Q: What is the target?

A: It is a DNA-binding transcriptional regulator of the XRE family from Actinoplanes, or possibly one domain of it. The binder is a 75-residue minibinder. All structures here are computed, and whether a substitution strengthens, weakens or maintains binding is likewise calculated rather than measured.

Q: Here is the target sequence: MTDTAPPHRQVTGDVDGQLIRKLRVEQGFTAATLARKAKPASLQHICDIERGRRKPSPVLLSRIAKALNTTSADLMRTPEAAGVNR

And here is the starting design: SRRYRILEAISRRMSELDADIANAKSPEEKAAYLAKYKATIEEVKQTLIDNGFSPSRVKTIAGNFEKKLEYLKAQ

This is the structural model for those sequences.
């Protein structure tokens, strides 16, 4: 209740691969299953996205979000306050 | 949380079986891993029950693995 000014969620930024993994795991999907549901994605591509090693295209992110019953916006990381270098 | 860690362990185990099936070197080896996948789903159901997941959550999670098993058998 402290922050009267800053915290709006930034709707841009990096994809939150850990969140993708969490939502996938909670639904009982293996990474291979998510890759199939979000085609055209390979298993390795999904694994790289979850680990933060690769950024999905907007189309792929949308398909991942649909497969996980959420939205692309929900899968984005919160803004990096430190990343703005203030 | 403890429940997420249980689900994560299940996901790792099932993912290892996915890889075993994908990398099987013969139809016989693939059939053996598919049988192990099926048996592991039953262990997953019991693990979820033992750890307090609701019946509907058990049905959803195990059901998704059962659908995956049927997909893998049809490959």
């Amino acid at each position: 209740m402290t922050d009267t000014a800053p915290p709006h969620r930034q709707v841009t930024g990096d994809v939150d691969g850990q969140l993708i993994r969490k939502l996938r795991v909670e639904q009982g999907f293996t990474a291979a299953t998510l890759a199939r549901k979000a085609k055209p994605a390979s298993l390795q591509h999904i694994c790289d996205i979850e680990r933060g090693r690769r950024k999905p295209s907007p189309v792929l992110l949308s398909r991942i979000a649909k497969a996980l019953n959420t939205t692309s916006a929900d899968l984005m990381r919160t803004p990096e306050a430190a990343g703005v270098n203030r | 949380s403890r429940r997420y860690r249980i689900l994560e362990a299940i996901s790792r185990r099932m993912s290892e079986l996915d890889a075993d099936i994908a990398n099987a070197k013969s139809p016989e080896e693939k059939a053996a891993y598919l049988a192990k996948y099926k048996a592991t789903i039953e262990e997953v159901k019991q693990t979820l029950i033992d750890n307090g997941f609701s019946p509907s959550r058990v049905k959803t999670i195990a059901g998704n693995f059962e659908k995956k098993l049927e997909y893998l058998k049809a490959q």

Where do they meet?

A: The target offers a helical stretch from Arg21 to Gln27, a loop of Gly28, Phe29 and Thr30, and another helical stretch from Ala32 to Lys37. The binder faces this site with helices 1 and 3.

Q: Would D18N be a gain or a loss for binding to the target?

A: A large predicted loss. The binder's Asp18, in helix 1, rests against the target's Thr30 and hydrogen-bonds to it. With Asn, the binder cannot be placed reliably. The shapes are nearly identical, so the charged carboxylate, a stronger hydrogen-bond acceptor, probably matters.

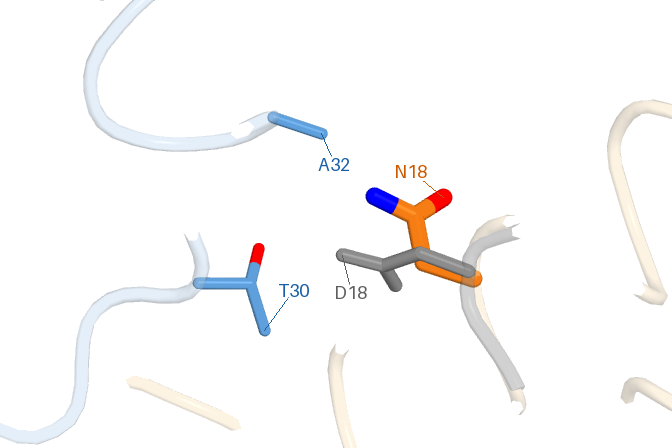
D18N laid onto the earlier pose near Thr30 and Ala32, with the old side chain gray, the new one orange and target residues blue. Throughout, dashed lines are the polar contacts of just the one model drawn; the discussion ignores those that don't recur across predictions.

Q: Is K68Y an upgrade?

A: Yes, a large predicted upgrade, and it becomes the running best. Lys68, in the binder's helix 3, hydrogen-bonds to the target's Thr30 and Thr33. Tyr gives up those bonds and lies against Ala32, Thr33 and Arg36. Removing a positive charge near Arg36 may help, as may the ring's broad surface.

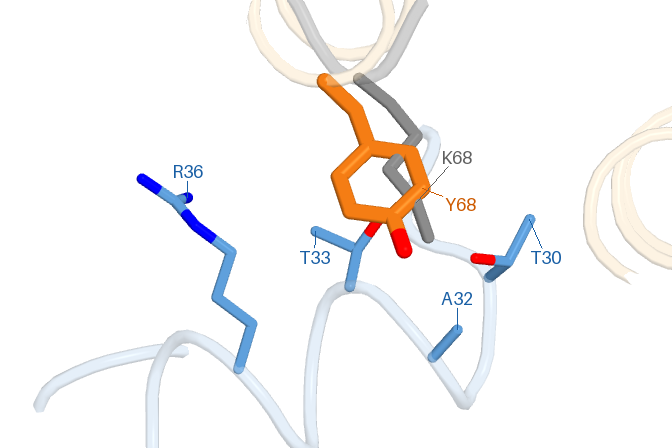
K68Y with the target's Thr30, Ala32, Thr33 and Arg36.

Q: Before I put D18Q/N64F on the order sheet, does it hurt binding?

A: Yes, predicted binding suffers badly. Asp18 holds the target's Thr30, while Asn64 in helix 3 hydrogen-bonds to the target's Gln27 backbone and touches Phe29. The variant has no dependable bound arrangement. Phe cannot make that bond, but losing Asp18 may be enough to explain the result.

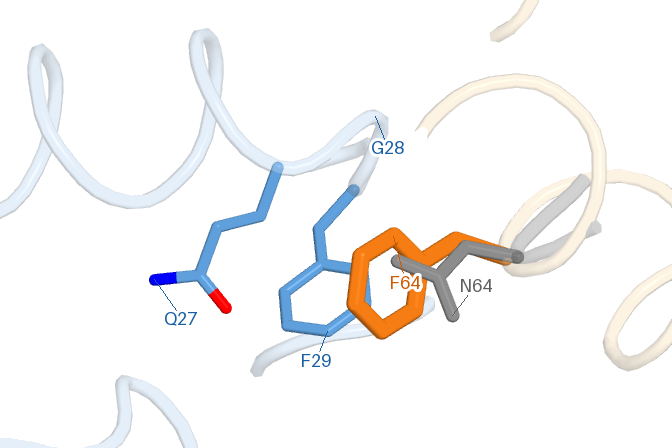
N64F laid onto the earlier pose beside the target's Gln27, Gly28 and Phe29.

Q: What happens to binding in the Y4R/R57N variant?

A: It likely drops sharply. Tyr4 in helix 1 covers the target's Lys22, Val25 and Glu26, and Arg57 in helix 3 hydrogen-bonds to the Glu26 backbone. With both replaced, the binder's placement becomes uncertain. Arg4 would bring positive charge near Lys22, and Asn57 may be too short to reach; either could be responsible.

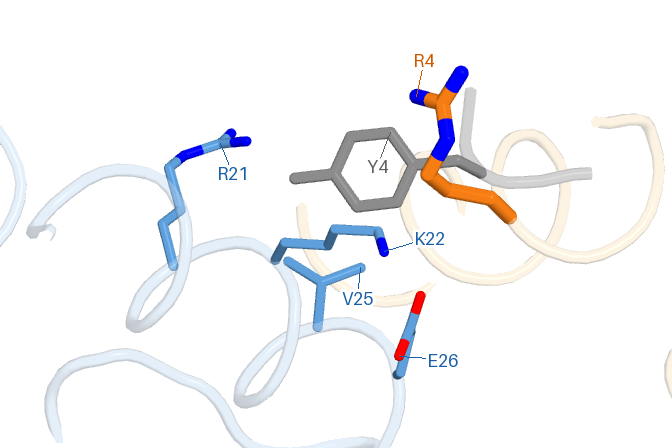
Y4R with the target's Arg21, Lys22, Val25 and Glu26.

Q: Assess whether L7M/Y71W damages binding.

A: It does, severely, in the prediction. In helix 1, Leu7 leans on the target's Glu26, whereas Met touches Val25 instead. In helix 3, Trp71 lies against the target's Arg36 just as Tyr does, and the binder's Asp18 gains contact with Ala32. These modest shifts explain neither the size of the loss nor which substitution causes it.

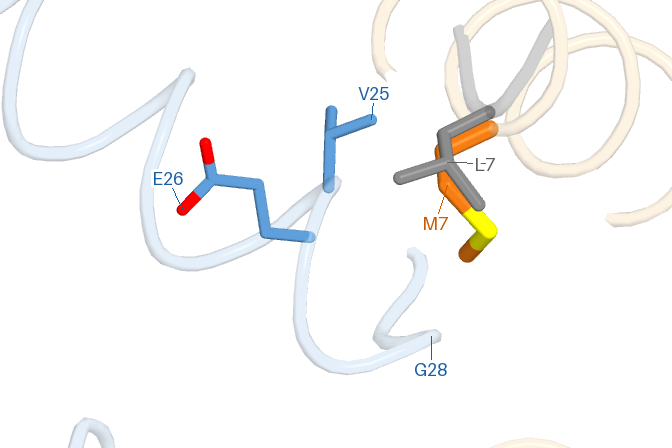
L7M with the target's Val25, Glu26 and Gly28.

Q: Would E8Q be a gain or a loss?

A: A predicted loss. Glu8 in helix 1 forms a salt bridge with the target's Arg21, while Gln only grazes Val25. Gln keeps the length but lacks the charge, which suggests that the pairing with Arg21 is what counts.

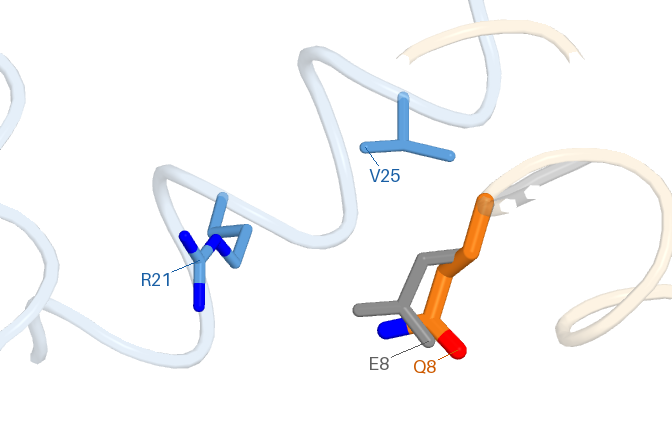
E8Q with the target's Arg21 and Val25.

Q: Is Y68Q an upgrade?

A: Yes, a predicted upgrade, and the new running best. Tyr68 lies against the target's Ala32, Thr33 and Arg36; Gln stays against Thr33 and hydrogen-bonds to Thr33 and Arg36. The binder's Asp18 also gains contact with Ala32, and its Phe65 with Thr30. So a ring is unnecessary. Both Tyr and Gln drop Lys's positive charge, and an amide seems the better match for these polar neighbors.

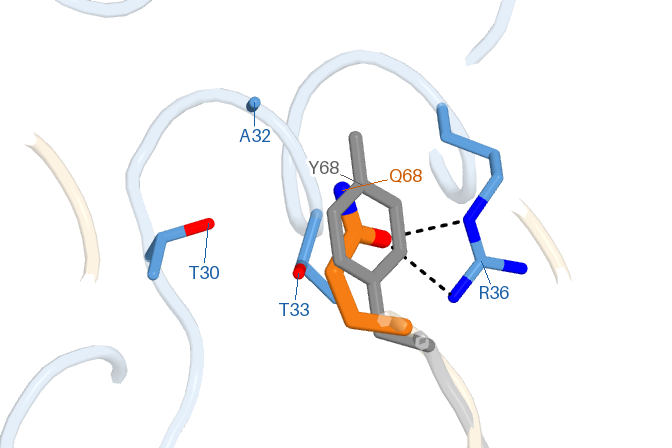
Y68Q with the target's Thr30, Ala32, Thr33 and Arg36.

Q: Before I order E8M/M14Y, does it hurt binding?

A: Yes, it is predicted to hurt greatly. Met8 trades the salt bridge with the target's Arg21 for contact with Val25. Further along helix 1, Tyr14 only brushes the target's Thr30, as Met does, and the binder's Asp18 no longer sits snugly against Thr30. The missing salt bridge probably contributes, given E8Q, but the bulkier Tyr may too.

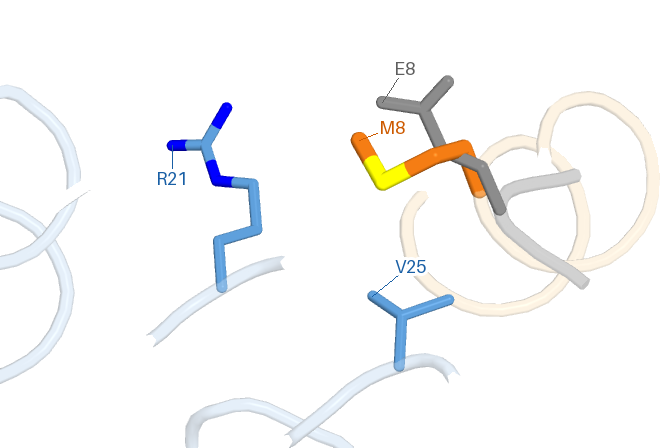
E8M with the target's Arg21 and Val25.

Q: What happens to binding with D18S?

A: It likely falls steeply. Asp18 hydrogen-bonds to the target's Thr30 and nestles against Thr30 and Ala32, whereas Ser keeps no lasting contact. The binder's Ser11 also loses its contact with Val25, and its Phe65 with Thr30. Like Asn, Ser is polar but uncharged, and that appears insufficient to anchor this region.

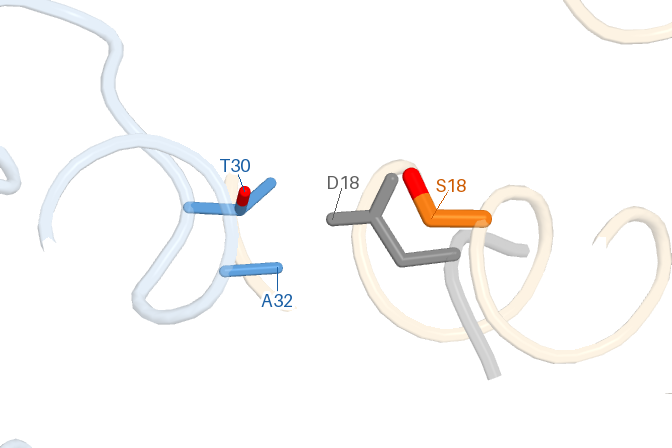
D18S with the target's Thr30 and Ala32.

Q: Assess whether I61S damages binding.

A: It does; predicted binding suffers heavily. Ile61 in helix 3 skims the target's Glu26, Gln27 and Gly28, while Ser skims only Gly28. The binder's Ser11 even gains a hydrogen bond to the target's Phe29 backbone. The contacts hardly explain such a loss, though Ile's nonpolar bulk may fill space at the interface or support the binder's fold.

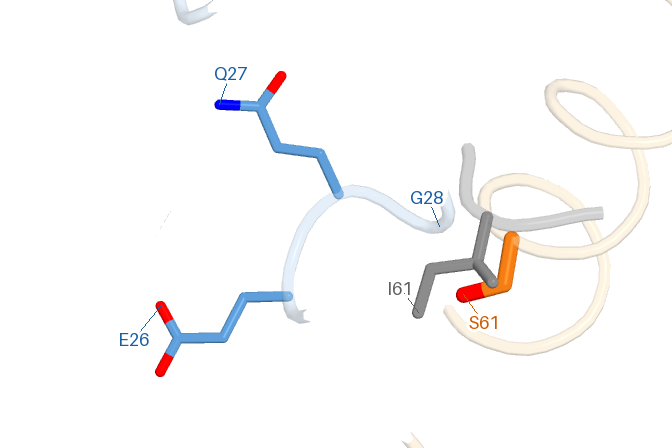
I61S with the target's Glu26, Gln27 and Gly28.

Q: Would S11W be a gain or a loss?

A: A large predicted loss. Ser11 in helix 1 hydrogen-bonds to the target's Arg24 and sits against Val25. With Trp, no convincing complex emerges. The big ring probably crowds this spot, besides removing the hydroxyl that meets Arg24.

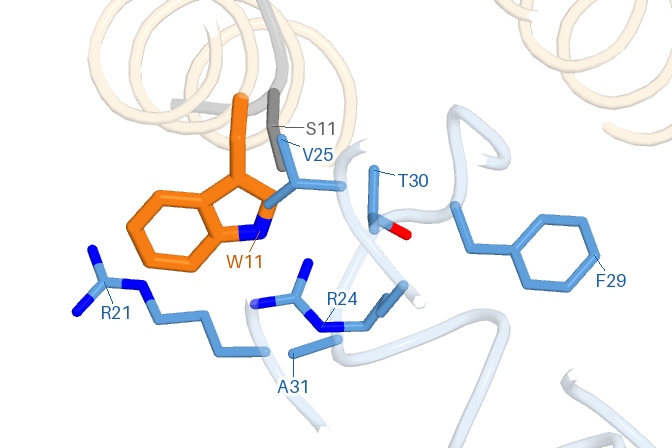
S11W with the target's Arg21, Arg24, Val25 and the nearby Phe29 and Thr30.

Q: Is S11D/K67E an upgrade?

A: Yes, a predicted upgrade, and both substitutions join the running best. Asp11 turns Ser's hydrogen bond with the target's Arg24 into a salt bridge and stays against Val25. In helix 3, Lys67 hardly reaches the target's Arg36, whereas Glu forms salt bridges with Arg36 and Lys37. The binder's Phe65 loses contact with Thr30. Both new acids complement positive target residues, a plausible reason for the gain, but their shares cannot be separated.

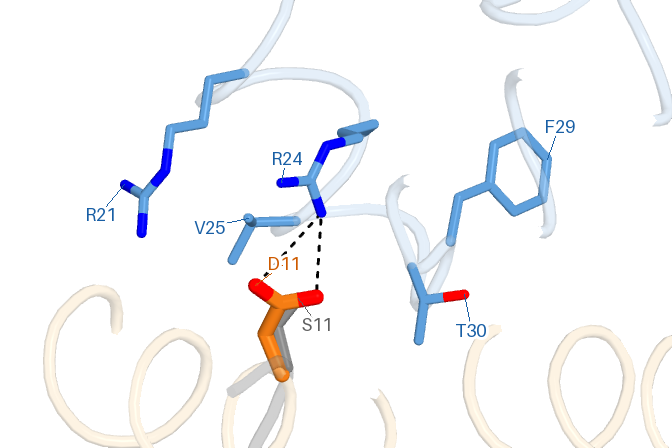
S11D with the target's Arg21, Arg24, Val25, Phe29 and Thr30.

Q: Before M14D goes on the order sheet, does it hurt binding?

A: Yes, the expected damage is large. Met14 is only just in contact with the target's Thr30. Asp presses closer, and the binder's Ile61 settles against Gly28, but Asp18 loses its hydrogen bond to Thr30 and its contacts with Thr30 and Ala32. Acids a helical turn apart may repel each other, dislodging the more useful one.

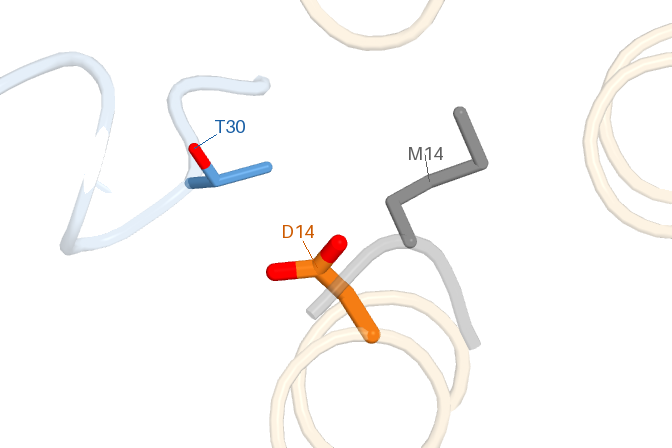
M14D with the target's Thr30.

Q: What happens to binding in the L7F/D11E variant?

A: It likely goes down. Phe7 keeps Leu's contact with the target's Glu26 and adds Val25. Glu11 retains Asp's salt bridge with Arg24 and its contact with Val25. No lost contact explains the decline; both side chains are larger, and either might strain the fit.

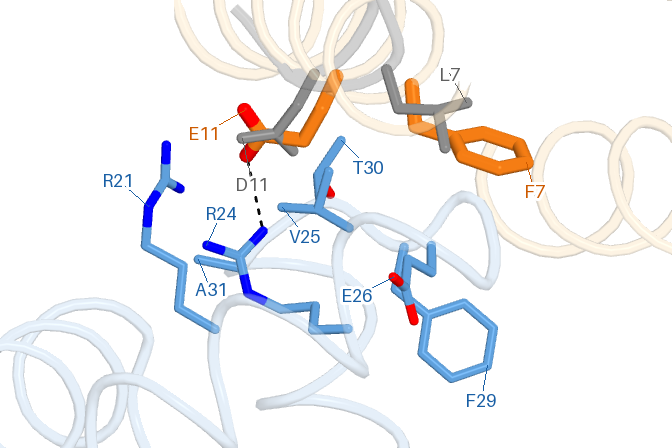
L7F/D11E with target residues including Arg24, Val25 and Glu26.

Q: Assess whether D11W/D18L damages binding.

A: It does; predicted binding is far weaker. The substitutions remove the acid paired with the target's Arg24 and the acid bonded to Thr30, and the binder finds no trustworthy position. Trp11 and other replacements for Asp18 already fare poorly alone, so both plausibly contribute.

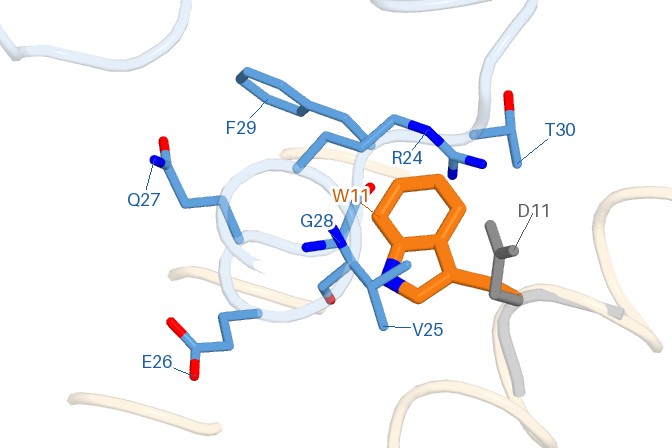
D11W laid onto the earlier pose beside the target's Arg24 through Thr30.

Q: Would Q68N be a gain or a loss?

A: Neither one, by prediction, so Gln stays. Asn keeps the hydrogen bonds to the target's Thr33 and Arg36, although it fits less closely against Thr33 and the binder's Asp18 loses contact with Ala32. The amide seems to matter more than its exact reach.

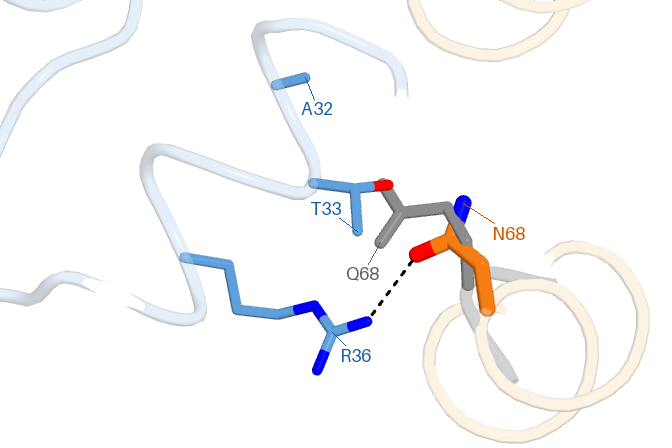
Q68N with the target's Ala32, Thr33 and Arg36.

Q: Is M14L an upgrade?

A: No, more of a predicted sidegrade, so Met stays. Leu, like Met, only grazes the target's Thr30. A similarly sized nonpolar side chain presumably leaves the binder's Asp18 undisturbed, unlike Asp14.

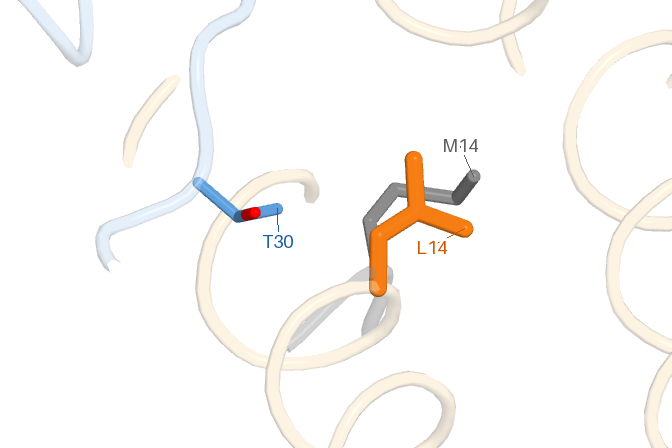
M14L with the target's Thr30.

Q: Which design is best overall?

A: The one carrying S11D/K67E/K68Q relative to the start. It is predicted to bind far better than the starting design, and its interface is modelled with confidence.

Its sequence is: SRRYRILEAIDRRMSELDADIANAKSPEEKAAYLAKYKATIEEVKQTLIDNGFSPSRVKTIAGNFEEQLEYLKAQ

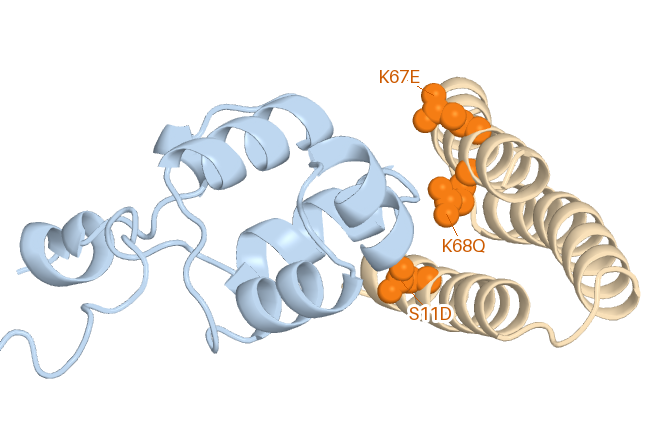
The final complex, with the target pale blue, the binder pale orange and side chains that differ from the start as orange spheres.

Q: What does this target want from a binder?

A: The predictions favor acids placed opposite its positive residues: the binder's Glu8 at Arg21, Asp11 at Arg24, and Glu67 at Arg36 and Lys37, with the last two supported only as a pair. They also favor Asp18 against the target's Thr30, where no replacement tried holds up, and a neutral amide, Gln or Asn, at binder position 68 for Thr33 and Arg36.

Around these, the favored design keeps nonpolar Ile61, and Met or Leu at 14. Its Tyr4 and Leu7 cover the target's Val25 and Glu26 region, Arg57 and Asn64 bond to target backbone, Phe65 covers Gly28, and Tyr71 lies against Arg36. The individual importance of those residues remains untested.

The predictions argue against removing the charge at binder positions 8 or 18, and against Trp at 11, Asp at 14, Ser at 61 and Lys at 68. A new contact alone is no assurance of better predicted binding, especially when it comes at the cost of Asp18's hold on Thr30.